Design review of a nanobody against Chloroflexota ribonuclease 3

The starting design was a 117-residue nanobody that rested all three CDR loops, and some framework, against a largely helical surface of ribonuclease 3 from Chloroflexota. All structures and binding outcomes here were computed, not measured. Residues are numbered sequentially along each chain, not by an antibody scheme.

Target sequence: MNNLHIFQNRIGYTFRDPTLLIQALTHSSSINENNELNTDNERLEFLGDAVLNFIAATILFDTFKEFDVGELTKLRWALVCNEQLSSLSRKYGIGEELLLGKGEEGSGGRDREGLLSDAFEALIGAIFLDSDLQTVRMFLEPLLLKQAQESLENRDHIDNKSKLQEYAQKNLGYTPVYLTVTESGPDHNKEFTVQVKIGKQNFGIGKGPSKRLAEQAAAQITIQNIDNLDQYSNE

Starting nanobody: QVQLVESGGGLVQPGGSLRLSCAASRSIFSVFYYGWYRQAPGKERESVASHTTLGGEKYADSVKGRFTISRDNAKNTVYLQMNSLKPEDTAVYYCTTQDSSTLRTSWGQGTQVTVSS

Modelled complex:
């Protein structure tokens, strides 16, 4: 068994019943190949799906009072879809802790979106059983709110570069240029760092998993900083 | 914190038109919600028109087809075009926004619209 103390520190939750954590990390493929494992994560996933959706709904209901039901539903889906949940699993390194059968591991199961998404839900179910809804909400709220903000910013921020270009051309007389400062990480988990240049001056720095997203982040930061700098510009 | 200042209110006859403006002291590029509320004397504030990133434009049934919300990012301004005005549209109109980065809501101080003959 891996040293789960490091993993629990990484997620910020220490299990009272460590068998719940082991169960959450146990894929059904490992049951067939390990006689000492009795229970996979599928029942925990079932429970965790319900808990996650309930908590996501309550957070969105409390936070976005001007959204109607259709908008709340759309945003909740974006927060709990497989792509998003697997991204959270990658953040916490859940794939490295999964108990997989040899066939599943050999086919790349530790990085498979569906397995990672299922494991995240199973982890939520396990934390809920080991604690309560308030504890799970405290774990999820910062994550889900950050993702909700990013989802909303990405929809508006398809046009961040356009917004900045409009502002810069009208008020500064230049078209912004985006310069890649660094590119790091493995091909499946790249991080780009991009800086905005307007005329001769450098402005915001943004990061993202693609050049496009990093440029949008840099444009956003530049827009925020230009508002502050306009307050003191020409001094 | 964004400062919002409404203008364009005034006295108008029934059937007339007004265009309200809401000037923001800072960029509104990152707002996911902007809208107009109104409050008649002795009544609670009610939503009149709004725009959200996810749902687009929304209007109260009482103003649908007569009012249009819009914004001009270059001018940091939100507008409410009010056509075919009725006496029941008489109210103080408030501009409001909610920012994606901070989730904070900002309100203007309001502009009076009076519709009477």
């Amino acid at each position: 068994m891996n040293n789960l103390h490091i993993f629990q520190n990484r997620i910020g939750y220490t299990f009272r019943d460590p068998t719940l954590l082991i169960q959450a990390l146990t894929h059904s493929s490992s049951i067939n190949e390990n006689n000492e494992l009795n229970t996979d994560n599928e029942r925990l996933e079932f429970l965790g799906d319900a808990v996650l959706n309930f908590i996501a709904a309550t957070i969105l209901f409390d936070t976005f009072k001007e959204f109607d039901v259709g908008e709340l539903t759309k945003l909740r889906w974006a927060l709990v879809c497989n792509e998003q949940l697997s991204s959270l699993s990658r953040k916490y390194g859940i794939g490295e802790e999964l108990l997989l059968g040899k066939g599943e591991e050999g086919s790349g199961g530790r990085d498979r979106e569906g397995l990672l998404s299922d494991a995240f839900e199973a982890l939520i179910g396990a934390i809920f059983l080991d604690s309560d809804l308030q504890t799970v909400r405290m774990f999820l709220e910062p994550l889900l709110l950050k993702q909700a903000q990013e989802s909303l910013e990405n929809r508006d921020h398809i046009d961040n570069k356009s917004k900045l270009q409009e502002y810069a051309q009208k008020n500064l007389g230049y078209t912004p240029v985006y310069l890649t400062v660094t590119e790091s990480g493995p091909d499946h988990n790249k991080e780009f760092t991009v800086q905005v240049k307007i005329g001769k001056q450098n402005f915001g720095i943004g990061k993202g998993p693609s050049k496009r997203l990093a440029e949008q982040a840099a444009a956003q930061i530049t827009i925020q900083n230009i508002d502050n700098l306009d307050q003191y510009s020409n001094e | 914190q964004v400062q919002l200042v409404e203008s364009g209110g005034g006295l108008v006859q029934p059937g007339g038109s007004l265009r309200l403006s809401c000037a923001a002291s800072r960029s509104i590029f990152s707002v996911f919600y902007y809208g107009w509320y109104r409050q008649a004397p002795g009544k609670e504030r009610e939503s009149v028109a709004s725009h959200t990133t996810l749902g687009g434009e929304k209007y109260a049934d009482s103003v649908k087809g007569r009012f249009t919300i819009s914004r001009d990012n270059a001018k940091n301004t939100v507008y409410l075009q009010m056509n075919s005005l009725k006496p029941e549209d008489t109210a103080v109109y408030y501009c409001t926004t909610q920012d994606s980065s901070t989730l904070r809501t900002s309100w203007g101080q309001g502009t009076q619209v009076t519709v009477s003959s």

The binder's Phe32, Leu54 and Leu103 lay across a hydrophobic patch formed by the target's Phe64, Phe67 and Leu152. Beside it, the binder's Tyr33 and Tyr37 hydrogen-bonded to target Glu66, its Thr52 hydrogen-bonded to Glu71, and its Lys58 formed salt bridges with Asp68 and Glu71. The CDR3 backbone met target Gln149, while binder Phe29 reached Tyr167 and Ile223. Each step edited the incumbent, the best design up to that point, and was compared with it.

The G55L substitution was predicted to reduce affinity sharply. In CDR2, Gly55 had made a backbone hydrogen bond to the target's Glu71, and with leucine the binder could no longer be placed reliably. The loop may need glycine's backbone freedom, or may lack room for a side chain.

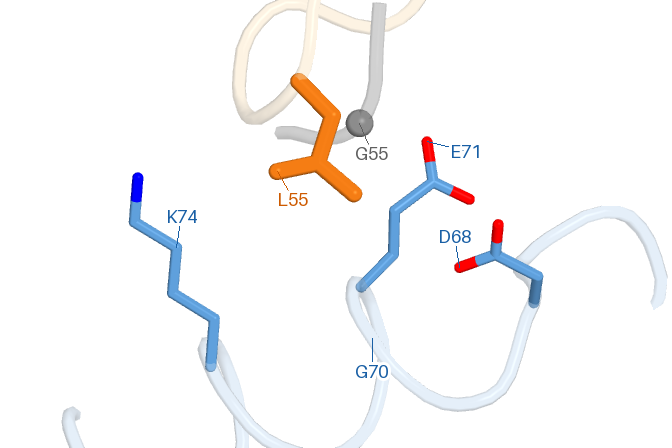
G55L near target Asp68, Glu71 and Lys74, with the old residue in gray, the new one in orange and target residues in blue. Only one of the repeated predictions is pictured each time, with dashes for its possible hydrogen bonds; the text follows the consensus of the predictions, so the two can differ.

The L103E variant was expected to lose much of its affinity. Leu103, in CDR3, had rested on the target's Phe64 and Gln149, and no dependable binding mode emerged with glutamate. Burying a carboxylate against an aromatic ring was probably too costly.

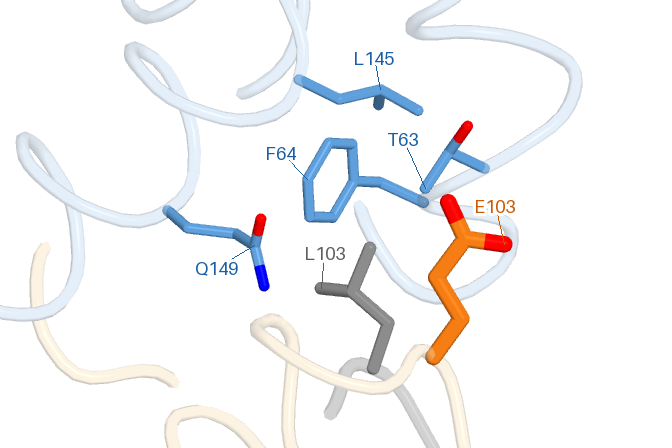
L103E, laid onto the earlier pose, beside target Thr63, Phe64, Leu145 and Gln149.

The binder bearing S30G/S100V was predicted to engage the target more tightly, and it became the incumbent. In CDR1, Ser30 had only grazed target Asp156 and His157, and glycine made no lasting contact. In CDR3, Val100 kept serine's backbone hydrogen bond to target Gln149 and added side-chain contact with Gln149, Leu152 and Glu153. Extra nonpolar surface against that helix is a plausible explanation, but the binder also shifted position, and neither edit was tested alone.

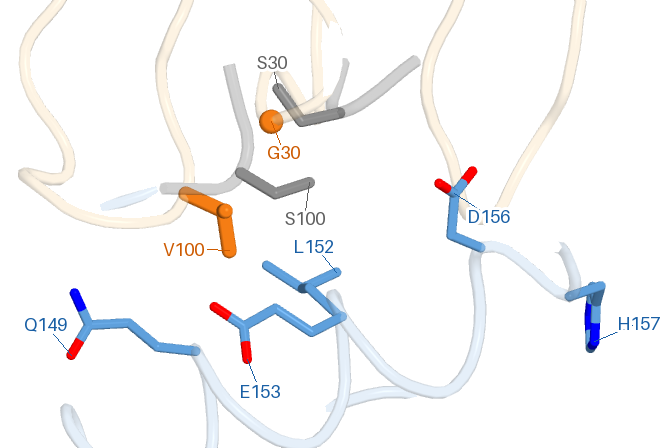
S30G/S100V with target Gln149, Leu152, Glu153, Asp156 and His157.

The L54I substitution was about neutral for predicted affinity and was not kept. In CDR2, isoleucine retained leucine's contacts with the target's Phe67, Glu71, Leu152 and Arg155, and also reached Lys74. Either isomer seemed able to fill this site, which is lined by hydrophobic residues and probably the carbon stems of charged ones.

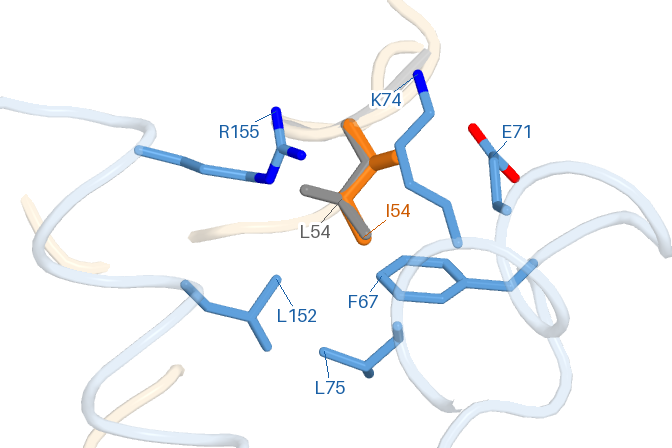
L54I among target Phe67, Glu71, Lys74, Leu152 and Arg155, with the old binder laid onto the new pose.

The R26N/F32L variant was expected to lose affinity. Both edits were in CDR1, where neither arginine nor asparagine at position 26 held a persistent contact. Leu32 touched the same target residues as Phe32 had: Phe64, Phe67 and Leu152. A smaller, non-aromatic side chain may have covered them less well, though the contacts did not show it and R26N may have contributed.

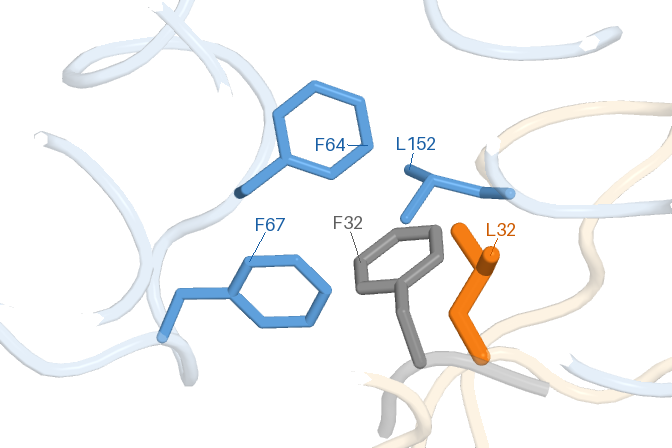
F32L against target Phe64, Phe67 and Leu152.

The binder bearing Y33G/L103I was modelled as binding far less tightly than the incumbent, and its position on the target became uncertain. Tyr33, in CDR1, had leaned on and hydrogen-bonded to target Glu66, neither of which a glycine could reproduce. Leu103 by now contacted the target's Thr63, Phe64, Leu145 and Gln149. Losing the tyrosine was the more drastic change, but this step could not separate the two.

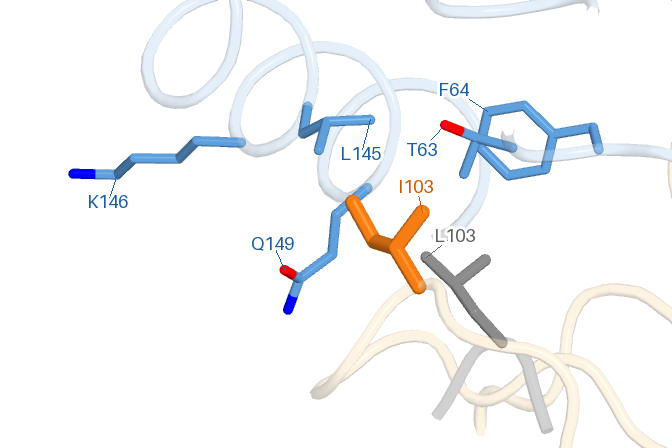
L103I beside target Thr63, Phe64, Leu145 and Gln149.

The L54D/V100H substitutions greatly reduced predicted affinity, leaving no credible arrangement of the complex. Aspartate replaced a leucine that had sat against target Phe67 and Leu152, and it would have brought a negative charge close to Glu71. Histidine put a larger, polar ring where Val100 had met the target's Gln149, Leu152 and Glu153. Either could have been responsible.

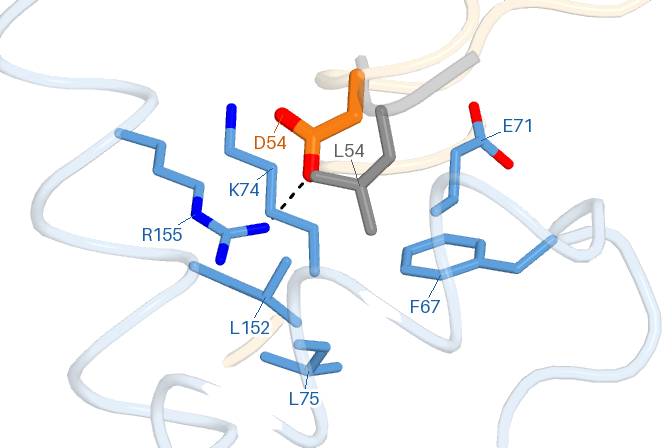
L54D among target Phe67, Glu71, Leu152 and Arg155.

The T52E variant was expected to lose affinity heavily. Thr52, in CDR2, had touched the target's Phe67 and Glu71 and hydrogen-bonded to the latter, whereas the variant had no well-defined placement. A hydroxyl can donate a hydrogen bond to Glu71, while a longer, negatively charged side chain would probably crowd and repel it.

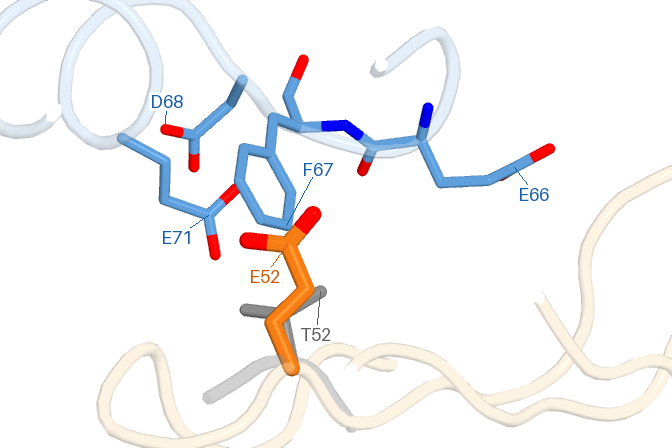
T52E, laid onto the earlier pose, near target Glu66, Phe67, Asp68 and Glu71.

The binder bearing L103N was predicted to hold the target much less tightly. Leucine's seat on target Thr63, Phe64, Leu145 and Gln149 gave way to an unresolved binding mode. Asparagine is uncharged and near leucine in size, so this result, together with L103E, suggested that the site disfavors polar side chains whether charged or not.

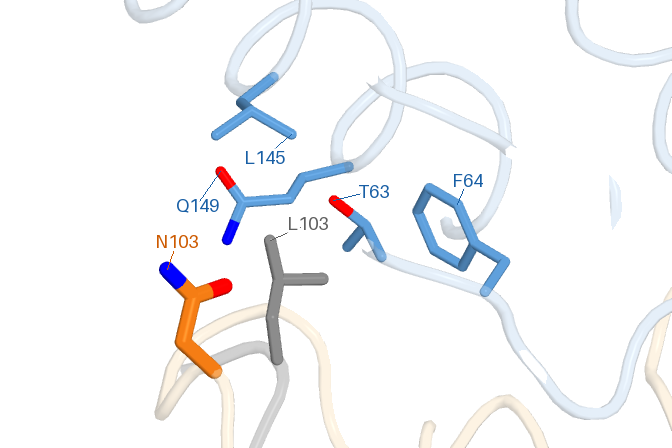
L103N, laid onto the earlier pose, beside target Thr63, Phe64, Leu145 and Gln149.

The F32K substitution caused a large drop in predicted affinity, and the binder found no convincing position. Phe32 had covered the target's Phe64, Phe67 and Leu152. Lysine offered a thin, flexible chain with a charged tip, probably a poor match for a patch where even leucine had been part of a less favorable variant.

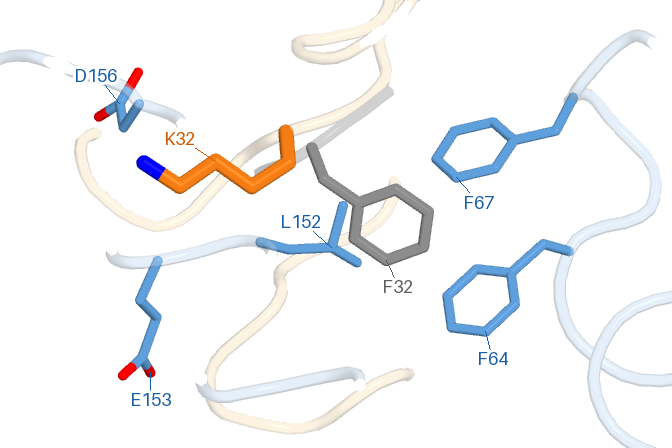
F32K, laid onto the earlier pose, with target Phe64, Phe67 and Leu152.

The S27T variant was expected to keep roughly the incumbent's affinity and was not carried forward. Ser27, in CDR1, had no regular partner on the target, and threonine only brushed Ile223 and Ile226. An added methyl group at the rim of the interface apparently mattered little.

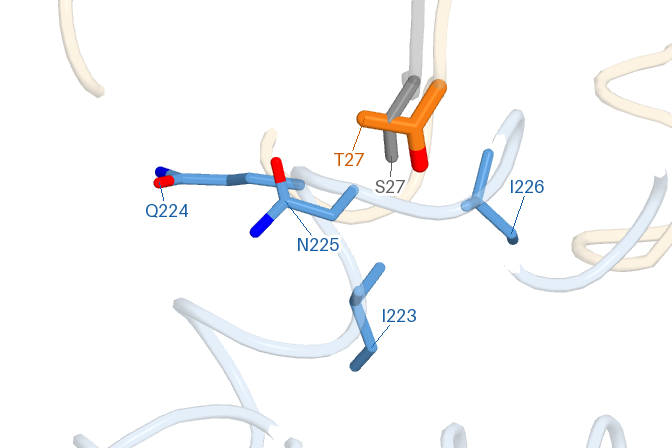
S27T near target Ile223 and Ile226.

The binder bearing T53L/L54F was predicted to bind less tightly than the incumbent. In CDR2, Thr53 had been resting on target Arg155 alone, and leucine extended this to Leu152 and Asp156. Phe54 kept the partners of Leu54, and binder Ser101 gained a hydrogen bond to target Asn189. These contacts did not explain the loss, although two enlarged neighbors may have strained the loop's fit.

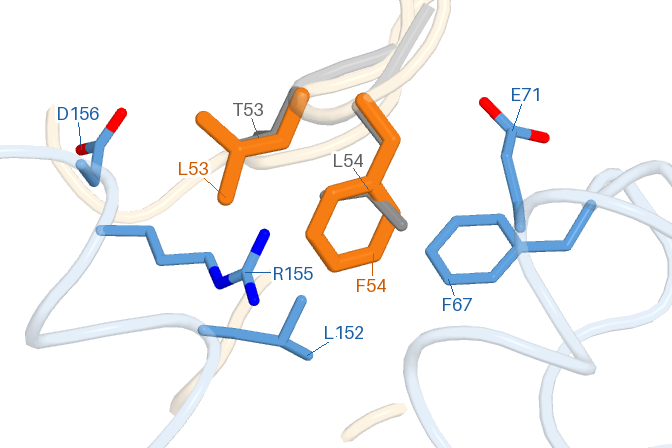
T53L/L54F with target Phe67, Glu71, Leu152, Arg155 and Asp156, with the old binder laid onto the new pose.

The L54I/L103I substitutions lowered predicted affinity. Ile54 touched the target's Phe67, Glu71, Lys74, Leu75 and Leu152, and met Arg155 through a backbone hydrogen bond. Ile103 kept target Phe64 and Gln149 but lost Thr63 and Leu145. Since L54I alone had been about neutral, L103I was the likelier cause, perhaps because a chain that branches nearer the backbone could not reach across the site.

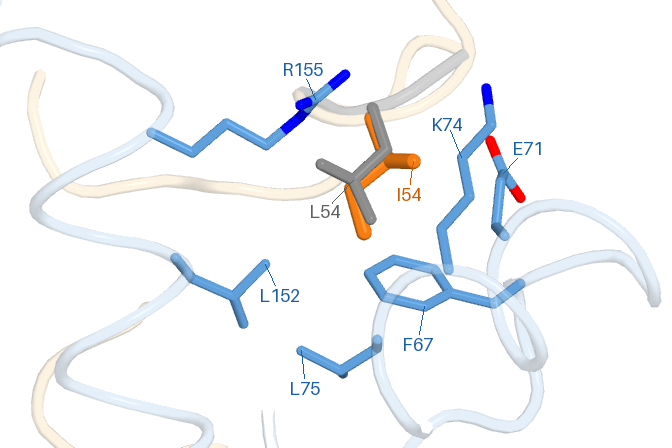
L54I among target Phe67, Glu71, Lys74, Leu75, Leu152 and Arg155, with the old binder laid onto the new pose.

The T53V variant was expected to gain affinity, and it became the incumbent. Replacing threonine's hydroxyl with a methyl group preserved contact with target Arg155 and added Leu152 and Asp156. Elsewhere, binder Arg26 reached target Asn189 and hydrogen-bonded to the backbone of Lys190, and framework Arg71 formed a salt bridge with target Asp156. Leu53 had reached the same residues as valine in a less favorable variant, so nonpolar character without extra bulk may have been what helped, though L54F clouded that comparison.

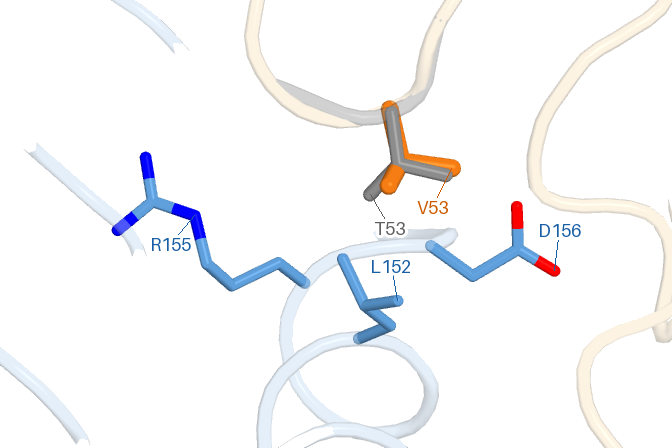
T53V against target Leu152, Arg155 and Asp156, with the old binder laid onto the new pose.

The binder bearing T52S was predicted to engage the target more tightly still, and it replaced the incumbent. Serine kept the hydrogen bond to target Glu71 but gave up threonine's nonpolar contact with Phe67 and Glu71. Binder Tyr33 now lay against Phe67 and lost its hydrogen bond to Glu66, while Arg26 lost its new contacts. The contacts gave no clear reason for the gain, but removing the methyl group may have made room for Tyr33. Together with T52E, this suggested a preference for a small hydrogen-bond donor.

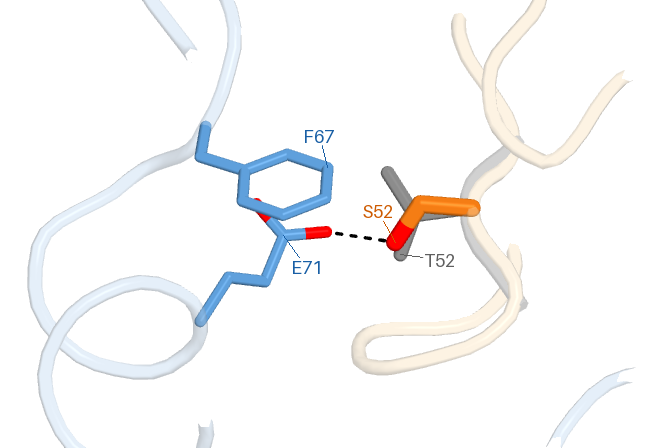
T52S beside target Phe67 and Glu71, with the old binder laid onto the new pose.

The best design overall carried S30G/T52S/T53V/S100V. Its predicted binding was far better than that of the starting design, although its interface was modelled with only moderate confidence.

Final nanobody: QVQLVESGGGLVQPGGSLRLSCAASRSIFGVFYYGWYRQAPGKERESVASHSVLGGEKYADSVKGRFTISRDNAKNTVYLQMNSLKPEDTAVYYCTTQDVSTLRTSWGQGTQVTVSS

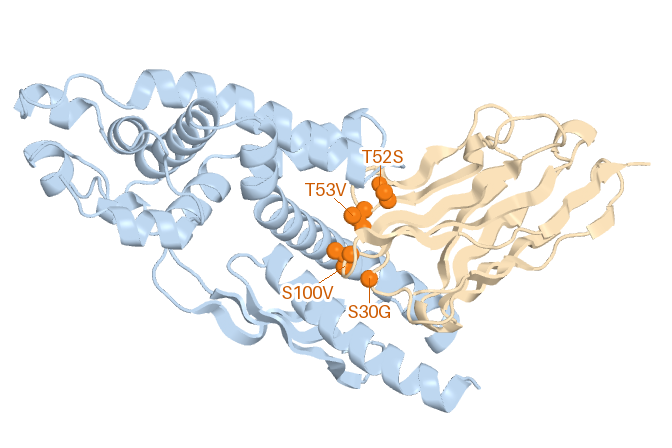
The final complex, with the target in pale blue, the binder in pale orange and side chains that differ from the start as orange spheres.

For this target, the predictions favored hydrophobic cover over Phe64, Phe67 and Leu152 and their neighbors, supplied by the binder's Phe32, leucine or isoleucine at 54, and Leu103, which appeared preferable to isoleucine. They favored a compact valine at 53 against target Arg155 and Asp156. Valine at 100, against Gln149 and Glu153, was also favored, though only tested alongside Gly30. At the acidic edge, they favored a small hydroxyl at 52 for target Glu71, and glycine over leucine at 55. The best design also retained Tyr33 and Tyr37 at target Glu66, Lys58 at Asp68 and Glu71, and CDR3 backbone hydrogen bonds to Gln149, though none was tested in isolation. The predictions argued against charge at binder position 32, polar side chains at 103 and acidic residues facing target Glu71, and more tentatively against enlarging 53 and 54 together.